The target is a thioesterase from Bacteroidota.

Target sequence: MSKIRNPFVKREGYNCFGCSPDNKQGLRLNFEIDGDFVVARWQPEPHFQGWNNTLHGGIQATLLDELASWLVFVKLNTSGVTSRMEVKLRKPVTTNQGTLFLKGKLREMKRNIAVIDTWLYNSEMEMCTEAVMYYFTFPQEIAKEKFWYPGKDAFFDPRD

Starting minibinder sequence: MSKFDKEFDKMMREMMYEQARIAAELLRDDVDDGDDDKEFEVEVDLDEDGNYVFYIFVTRKKNQ

Structure prediction before any mutation:
């Protein structure tokens, strides 16, 4: 597995809900490459609870959407914006059972739309949620100019 | 469709809509997008295997 660095932490005012390590109220996600997959481990906290100590399904969708955006950064070497989500909540996910596992993989490109399969597993490695994310991807020049995409090399440290 | 089946379906759809709306609100707060004219549409449906699925569609209006 290859570690993915967050180059956005250098930006003034960066406090992204999904990925800023400094946002104490956010998800504070970080990611790794595992072959064709982008993966993450994530420890739920009680304030993300929905019903009866379950992880709120909206938070689950948001976790998987963030993973998909990072897949676009590092597998497609550009940025994109969410155009569509399709989310299946198959099993309840509890907030007190331990670390969750996320993974995602590019299914296909339909012109400039990336179709990305994503999955969430509980601490027992049971698949609880699956989603298909549709990302409108930009030409890399536009992503650099308009969306702060720093280039793919910014996400990796050669010393890793 | 039985009365019980209709009540279960109503409950499931309401729960799915609520969860999708939270996800849409979090997506709306994405300040790095740079597009303030986002419209969100949420739908809930059954897939061909009988699983409940929620959909979020994002439409971005042109400023020109």
């Amino acid at each position: 597995m290859s570690k993915i660095r967050n180059p956005f932490v250098k930006r003034e005012g960066y406090n992204c809900f999904g990925c800023s390590p400094d946002n104490k109220q956010g998800l504070r996600l970080n990611f790794e490459i595992d072959g064709d997959f982008v993966v993450a481990r994530w420890q739920p906290e009680p304030h993300f609870q929905g019903w009866n100590n379950t992880l709120h399904g909206g938070i689950q969708a948001t976790l998987l959407d963030e993973l998909a955006s990072w897949l676009v950064f590092v597998k497609l070497n550009t940025s994109g914006v969410t155009s569509r989500m399709e989310v299946k909540l198959r099993k309840p996910v509890t907030t007190n059972q331990g670390t969750l596992f996320l993974k995602g993989k590019l299914r296909e490109m339909k012109r400039n739309i990336a179709v990305i399969d994503t999955w969430l597993y509980n601490s027992e490695m049971e698949m609880c949620t699956e989603a298909v994310m549709y990302y409108f991807t930009f030409p890399q020049e536009i992503a650099k100019e308009k969306f702060w995409y720093p280039g793919k090399d910014a996400f990796f440290d050669p010393r890793d | 469709m039985s009365k019980f089946d209709k009540e279960f379906d109503k409950m499931m759809r309401e729960m799915m809509y609520e969860q999708a709306r939270i996800a849409a609100e979090l997506l709306r707060d994405d300040v790095d997008d740079g597009d303030d004219d986002k419209e969100f549409e949420v739908e809930v449906d059954l897939d061909e295997d009988g699983n409940y699925v929620f959909y979020i569609f994002v439409t971005r209006k042109k400023n020109q």

All structures and effects on binding described here come from computational prediction, not from measurement.

Mutant 1 combines Y52P and I56M in the binder's second strand. Tyr52 only grazes target Val87, Lys88 and Leu89, while Ile56 packs against target Met85 and pairs with its backbone. The pair is predicted to leave the binder holding the target far less tightly. No reliable pose emerges. Proline may disrupt the strand, although its effect cannot be separated from that of the methionine.

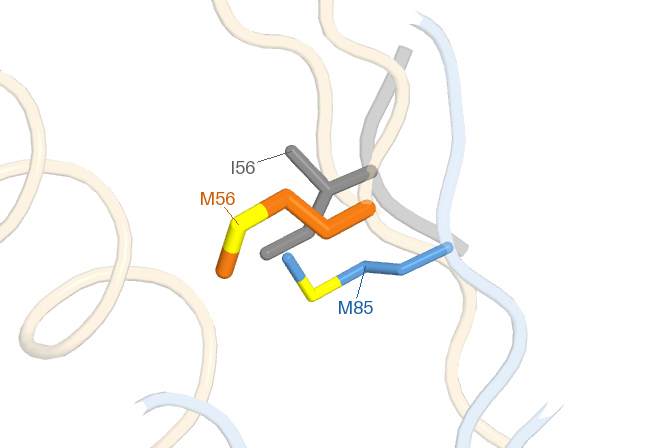
Binder I56M beside target Met85, with the old side chain in gray, the new one in orange and target residues in blue. Only one of the repeated predictions is pictured each time, with dashes for its possible hydrogen bonds; the text goes by what most predictions agree on, which may be fewer bonds.

Mutant 2 carries A23L and D47E. Ala23, in the binder's helix, rests on target Gly58, and Asp47, in its first strand, forms a salt bridge with target Lys88. Were the binder to take on both, the predicted result would be a large loss of binding. The complex cannot be modelled with confidence. Leucine may be too bulky so close to the target backbone, but the longer acid could also contribute.

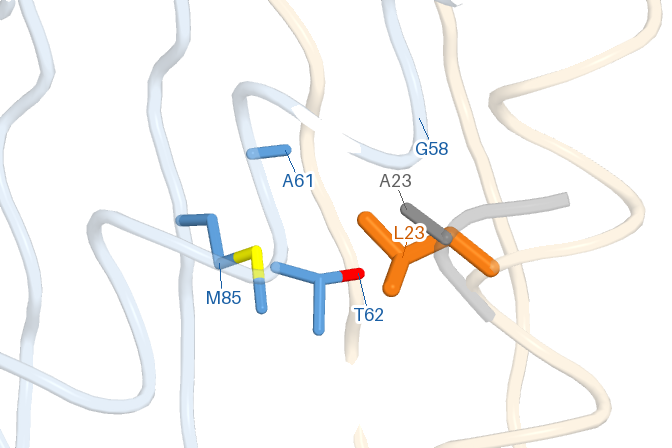
Binder A23L with target Gly58, Ala61, Thr62 and Met85.

Mutant 3 is F54P. Binder Phe54, in the second strand, packs against target Ala61 and Val87 and makes a backbone hydrogen bond with Val87. The variant is predicted to bind far worse. It has no dependable pose, plausibly because proline removes both the aromatic ring and the amide hydrogen used in strand pairing.

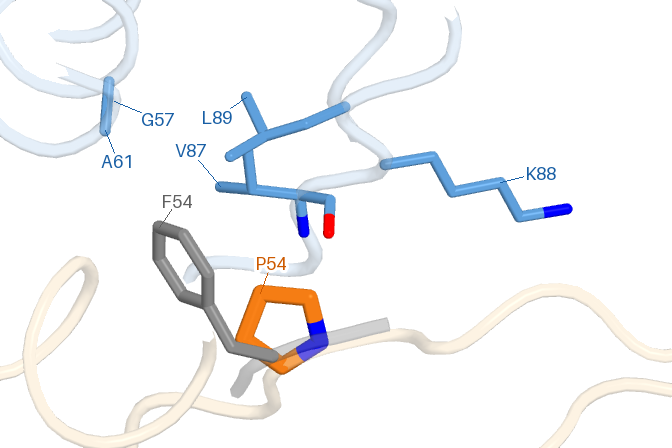
Binder F54P, overlaid on the earlier pose, with target Ala61, Val87 and Leu89.

Mutant 4 is D30R, in the loop after the binder's helix, where Asp30 has no steady contact with the target. In the prediction, this mutation tightens binding, and it is carried into the running best. Arg30 forms salt bridges with target Asp65 and Glu66. The likely benefit is that a long, positive side chain replaces a negative one beside an acidic patch.

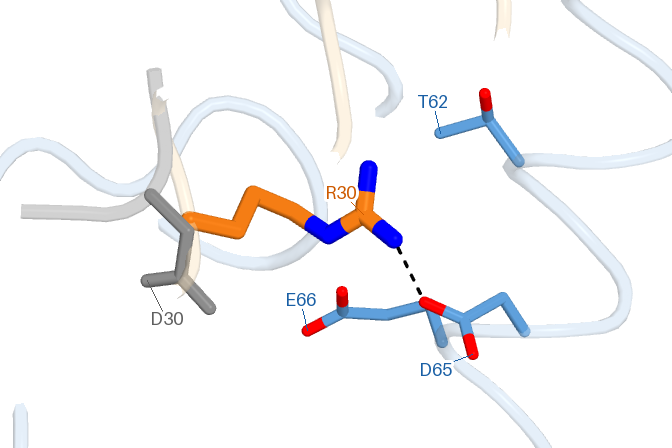
Binder D30R with target Thr62, Asp65 and Glu66.

Mutant 5 pairs I22L with Y55S. The binder's helical Ile22 packs against target His56, and Tyr55, in the second strand, against target Glu86. Adopting both gives a predicted improvement in binding, and both join the running best. Leu22 reaches target Gly58 and Ile59 as well as His56, Ser55 only brushes Met85 and Glu86, and binder Val31 gains contact with target Thr82. A better fit of leucine is a reasonable explanation, though neither mutation is tested alone.

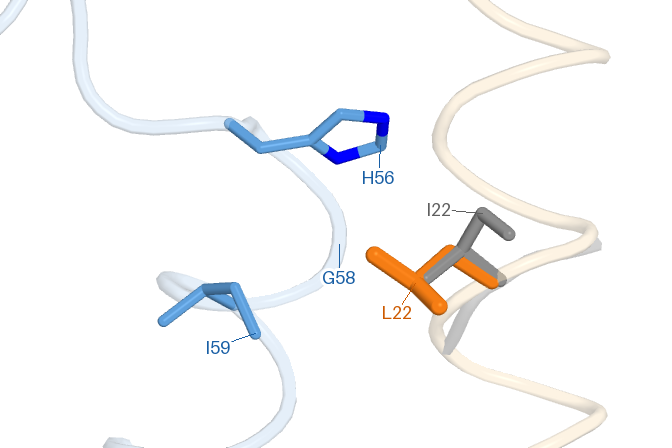
Binder I22L with target His56, Gly58 and Ile59.

Mutant 6 is D35Y, at a binder loop position with no persistent target contact. The variant is expected to bind about as well as the running best, which stays unchanged. Tyr35 just reaches target Lys146, apparently too lightly to matter.

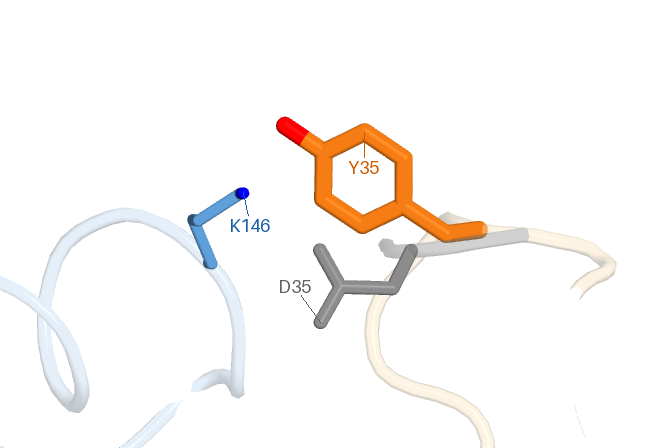
Binder D35Y with target Lys146.

Mutant 7 combines A23G and F57E. Binder Ala23 sits against target Gly58, and Phe57, in the second strand, lies on target Arg84. Together they are predicted to leave the binder much more weakly attached. Glu57 keeps the packing on Arg84 and adds a salt bridge, but Gly23 only skims target Gly58 and Thr62, and binder Val31 leaves Thr82. Glycine may loosen the helix and glutamate may support the strand poorly; neither the new charge pair nor added packing elsewhere compensates.

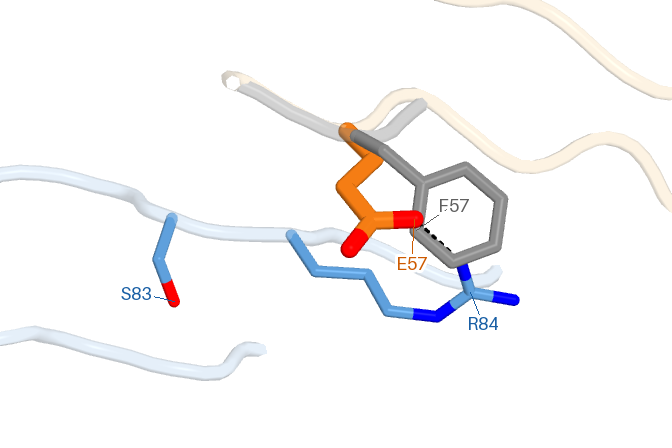
Binder F57E with target Ser83 and Arg84.

Mutant 8 carries A23G, N51D and V58G. Besides the Ala23 contact with target Gly58, these affect two residues in the binder's second strand: Asn51 packs on target Lys88, and Val58 both packs on and pairs with target Ser83. The modelled result is a large loss of binding. Asp51 forms a salt bridge with target Arg90, Gly58 of the binder keeps only its backbone bond, and Gly23 makes scant contact. The glycines probably cost both packing and rigidity.

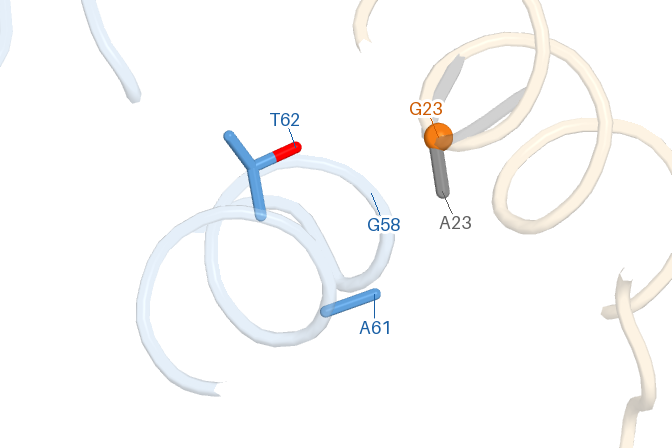
Binder A23G with target Gly58, Ala61 and Thr62.

Mutant 9 comprises L27M, I56L and F57D. The binder's helical Leu27 packs on target Thr82 and Met85, Ile56 packs on and pairs with Met85, and Phe57 lies on Arg84. This variant is computed to bind far worse. Yet the earlier contacts persist, Met27 also reaches target Asp65, and Asp57 forms a salt bridge with Arg84. The contacts do not explain the loss, though leucine and especially aspartate are generally poorer strand formers than the residues they replace.

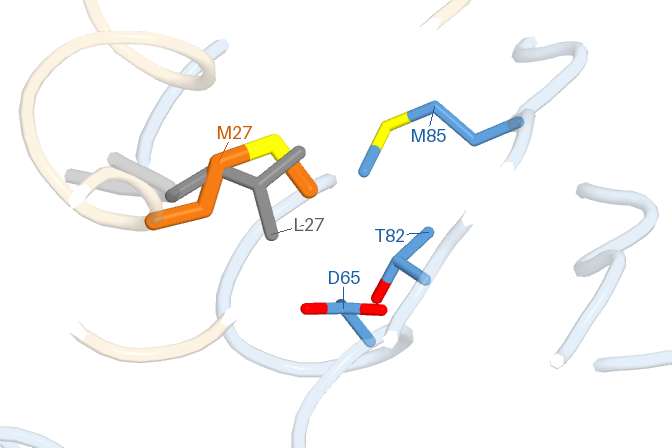
Binder L27M with target Asp65, Thr82 and Met85.

Mutant 10 is R30T, at the binder loop residue that bridges to target Asp65 and Glu66. Threonine is predicted to leave the binder holding less tightly. It barely reaches Glu66, the salt bridges disappear, and binder Val31 loses target Thr82. As with the original aspartate, a short side chain without positive charge seems unable to use the acidic patch.

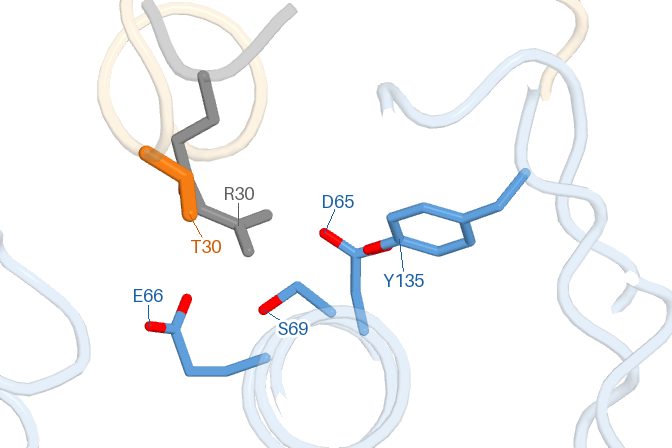
Binder R30T with target Asp65, Glu66, Ser69 and Tyr135.

Mutant 11 pairs L22R with F57I. Binder Leu22 packs against target His56, Gly58 and Ile59, and Phe57 against target Arg84. Were both introduced, the expected result would be a large drop in binding. No trustworthy pose is obtained. A charged group may suit the snug site around Leu22 poorly, but the loss of the ring at position 57 could share responsibility.

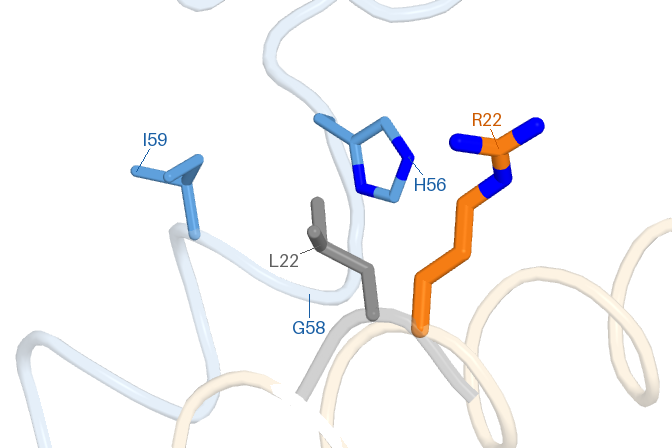
Binder L22R with target His56, Gly58 and Ile59.

Mutant 12 combines D47I and Y52R. Binder Asp47 is salt-bridged to target Lys88, and Tyr52 lightly touches the stretch from Val87 to Leu89. The variant is predicted to bind much worse, and its placement on the target is uncertain. Removing an acid and adding a base near Lys88 plausibly turns attraction into repulsion.

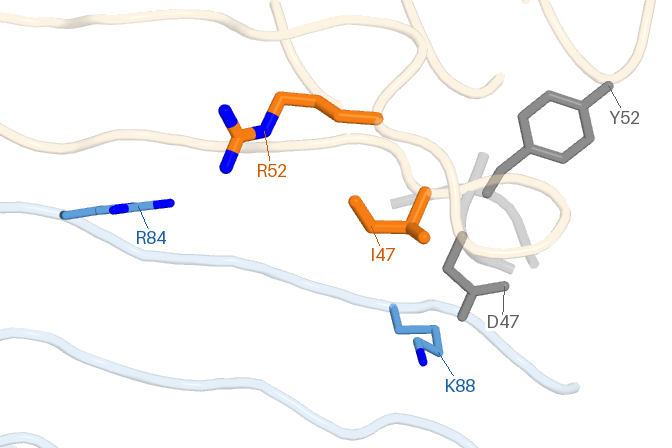
Binder Y52R and D47I, overlaid on the earlier pose, with target Arg84 and Lys88.

Mutant 13 carries L27F and F54Y. Binder Leu27 contacts target Thr82 and Met85, while Phe54 contacts Ala61 and Val87 and pairs with the Val87 backbone. Modelling suggests that these leave the binder far less tightly bound. There is no convincing pose. Both side chains grow, which may crowd the interface.

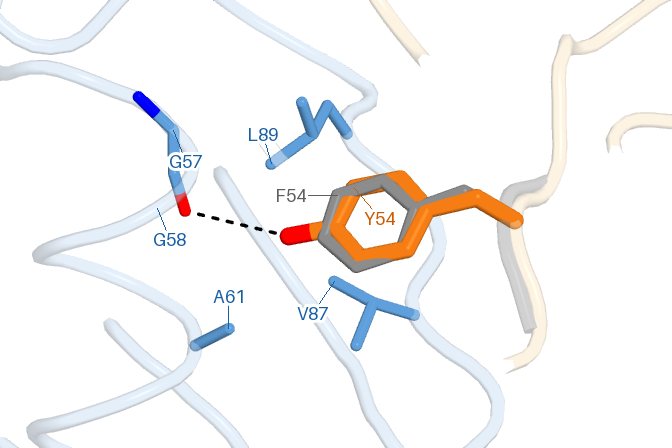
Binder F54Y with target Gly57, Gly58, Ala61, Val87 and Leu89.

Mutant 14 is F54Y alone, adding a hydroxyl to the binder ring that packs on target Ala61 and Val87. The predicted result is a large loss of binding. Tyr54 retains its pairing with Val87, packs on Val87 and Leu89 instead of Ala61, and hydrogen-bonds to the backbone of target Gly57. That bond presumably fails to repay the cost of fitting a polar group into a largely nonpolar site. F54Y could therefore account for the previous result by itself.

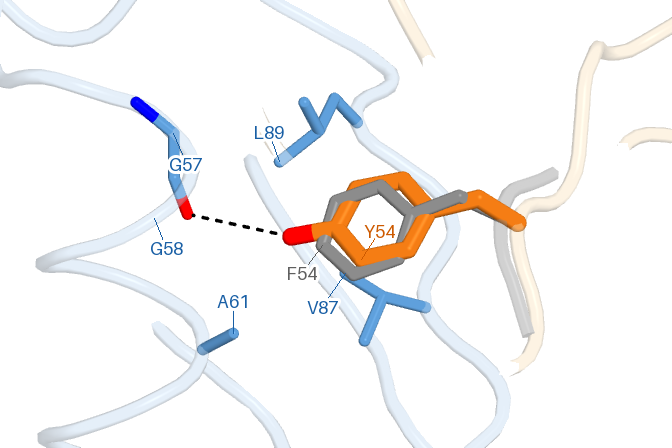
Binder F54Y near target Gly57, Ala61, Val87 and Leu89.

Mutant 15 comprises L26F, N51I and F54H. The binder's helical Leu26 packs on target Phe17 and Thr62, Asn51 on Lys88, and Phe54 on Ala61 and Val87. The variant is expected to bind far worse. No pose is reliable enough to analyse. Given the other replacements of Phe54, the polar histidine is a likely contributor, although it is not isolated here.

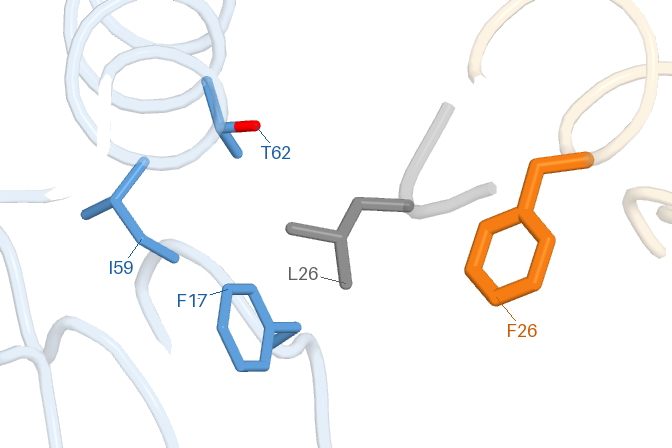
Binder L26F, overlaid on the earlier pose, with target Phe17, Ile59 and Thr62.

Mutant 16 is Y52W, where the binder's tyrosine makes only glancing contact with target Val87, Lys88 and Leu89. In the model, the binder holds about as tightly as before, and the mutation is not kept. Trp52 makes a backbone hydrogen bond with target Leu89, on which binder Phe54 now also packs. The larger ring itself finds no packing partner on the target, which may explain the lack of gain.

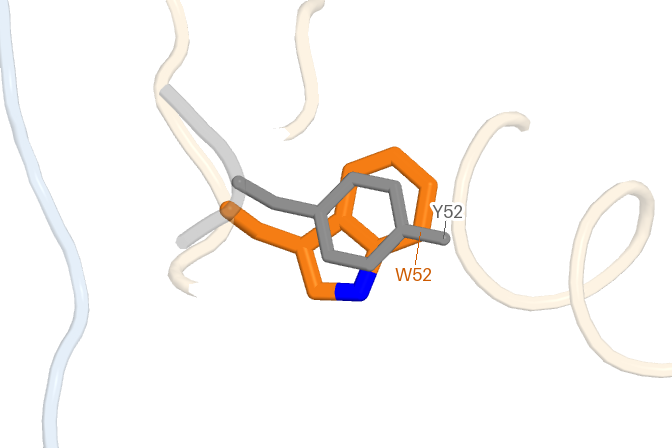
Close-up of binder Y52W, with no target residue near enough to be drawn.

Mutant 17 combines L22G, L27S and V31Y. Binder Leu22 packs on target His56, Gly58 and Ile59, Leu27 on Thr82 and Met85, and the loop residue Val31 on Thr82. Taking on all three brings a large predicted loss of binding. Gly22 has no lasting contact and Ser27 only grazes target Thr62, Asp65 and Met85, although Tyr31 keeps Thr82. Binder Leu26 also loses target Thr62, and binder Asp33 loses target Phe147. Stripping the leucines probably undermines the helix's nonpolar face.

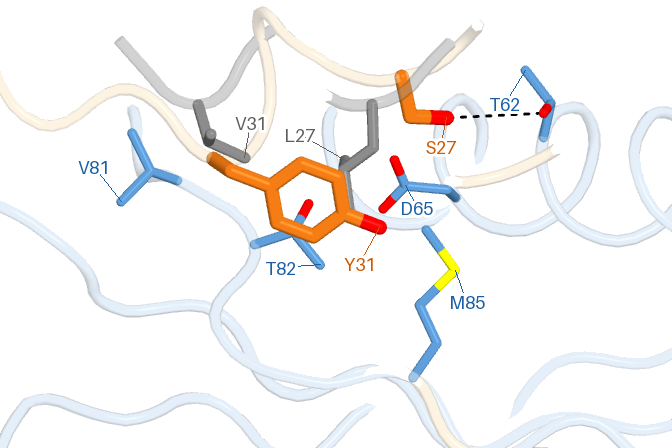
Binder L27S and V31Y with target Thr62, Asp65, Thr82 and Met85.

Mutant 18 is F57Y, at the binder strand position lying on target Arg84. The variant is predicted to bind about equally well, and the running best is retained. Tyr57 packs on Arg84 as phenylalanine does, suggesting that this site, unlike position 54, has room for a hydroxyl.

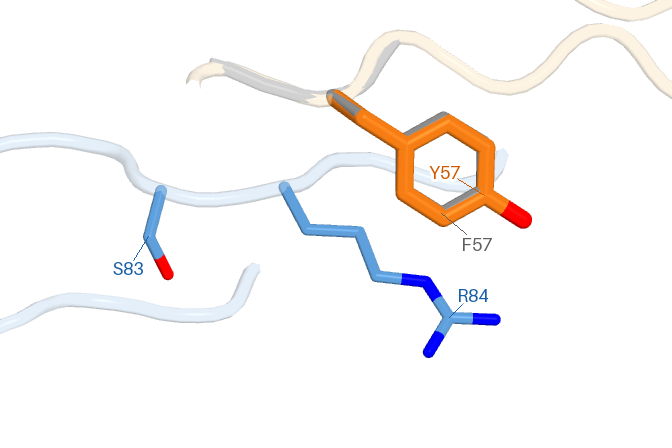
Binder F57Y with target Ser83 and Arg84.

Mutant 19 carries M15F, L26F and D35Y. Neither Met15, in the binder's helix, nor loop residue Asp35 touches the target steadily, while Leu26 packs on target Phe17 and Thr62. The set is predicted to tighten binding and becomes the running best. Phe26 adds target Ile59 to its contacts, Tyr35 packs on Phe147, and Phe15 brushes Leu89. Binder Arg30 gains a hydrogen bond to target Tyr135, and Gln19 and Asp47 gain packing on Leu89 and Lys88, respectively. Binder Val31, Asn51 and Phe54 lose their respective packing on Thr82, Lys88 and Ala61.

Broader aromatic packing is a plausible cause, but no single mutation can be credited, and D35Y alone makes no appreciable difference. The result does suggest that L26F is not the main problem in mutant 15.

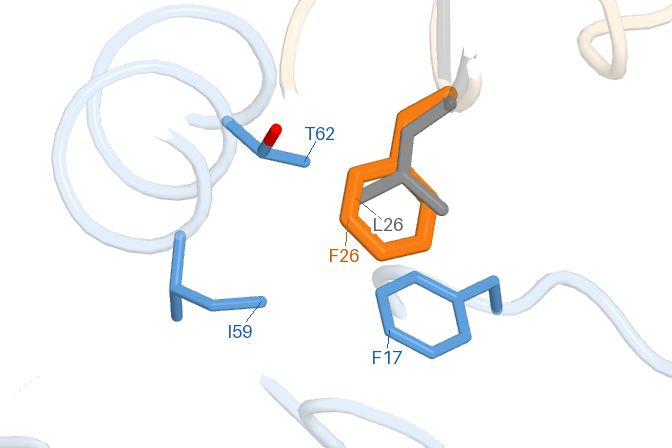
Binder L26F with target Phe17, Ile59 and Thr62.

The best design overall is mutant 19, which differs from the start by M15F, I22L, L26F, D30R, D35Y and Y55S. It is predicted to bind far better than the starting design, with a confidently modelled interface.

Final sequence: MSKFDKEFDKMMREFMYEQARLAAEFLRDRVDDGYDDKEFEVEVDLDEDGNYVFSIFVTRKKNQ

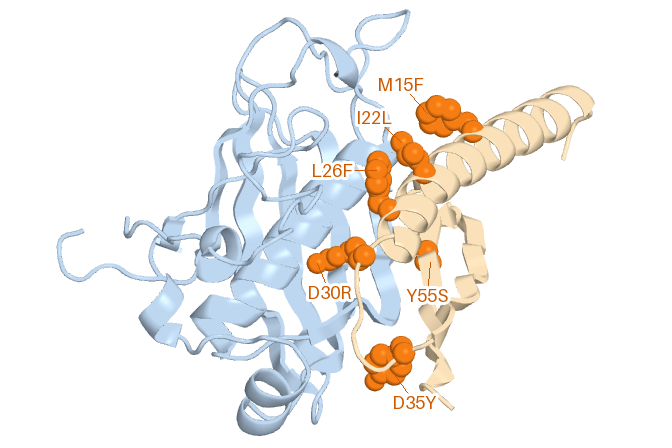
The final complex, with the target in pale blue, the binder in pale orange and the side chains that differ from the start as orange spheres.

For this target, the predictions favor a binder strand whose positions 54, 56 and 58 pair with the backbones of target Val87, Met85 and Ser83 while packing nonpolar side chains against them. Phenylalanine is preferred at 54, and either phenylalanine or tyrosine suits 57, over target Arg84. Alongside, the binder's helix presents Gln19 to the backbone of target Gly57, Leu22 to His56, Gly58 and Ile59, Phe26 to Phe17, Ile59 and Thr62, and Leu27 to Thr82 and Met85, with a small alanine retained at 23. The clearest single gain is arginine at binder position 30, facing target Asp65 and Glu66. Binder Asp47 supplies an acidic partner for target Lys88, and Tyr35 lies on target Phe147 in the final combination.

The predictions argue against proline or a polar ring at binder position 54 and against a short residue lacking positive charge at 30. With less certainty, because these mutations come in combinations, they also disfavor glycine in the contacting helix or strand, arginine at 22, and acids in place of the ring at 57. A new salt bridge or hydrogen bond does not ensure better predicted binding when it comes at the expense of side-chain fit or a well-formed strand.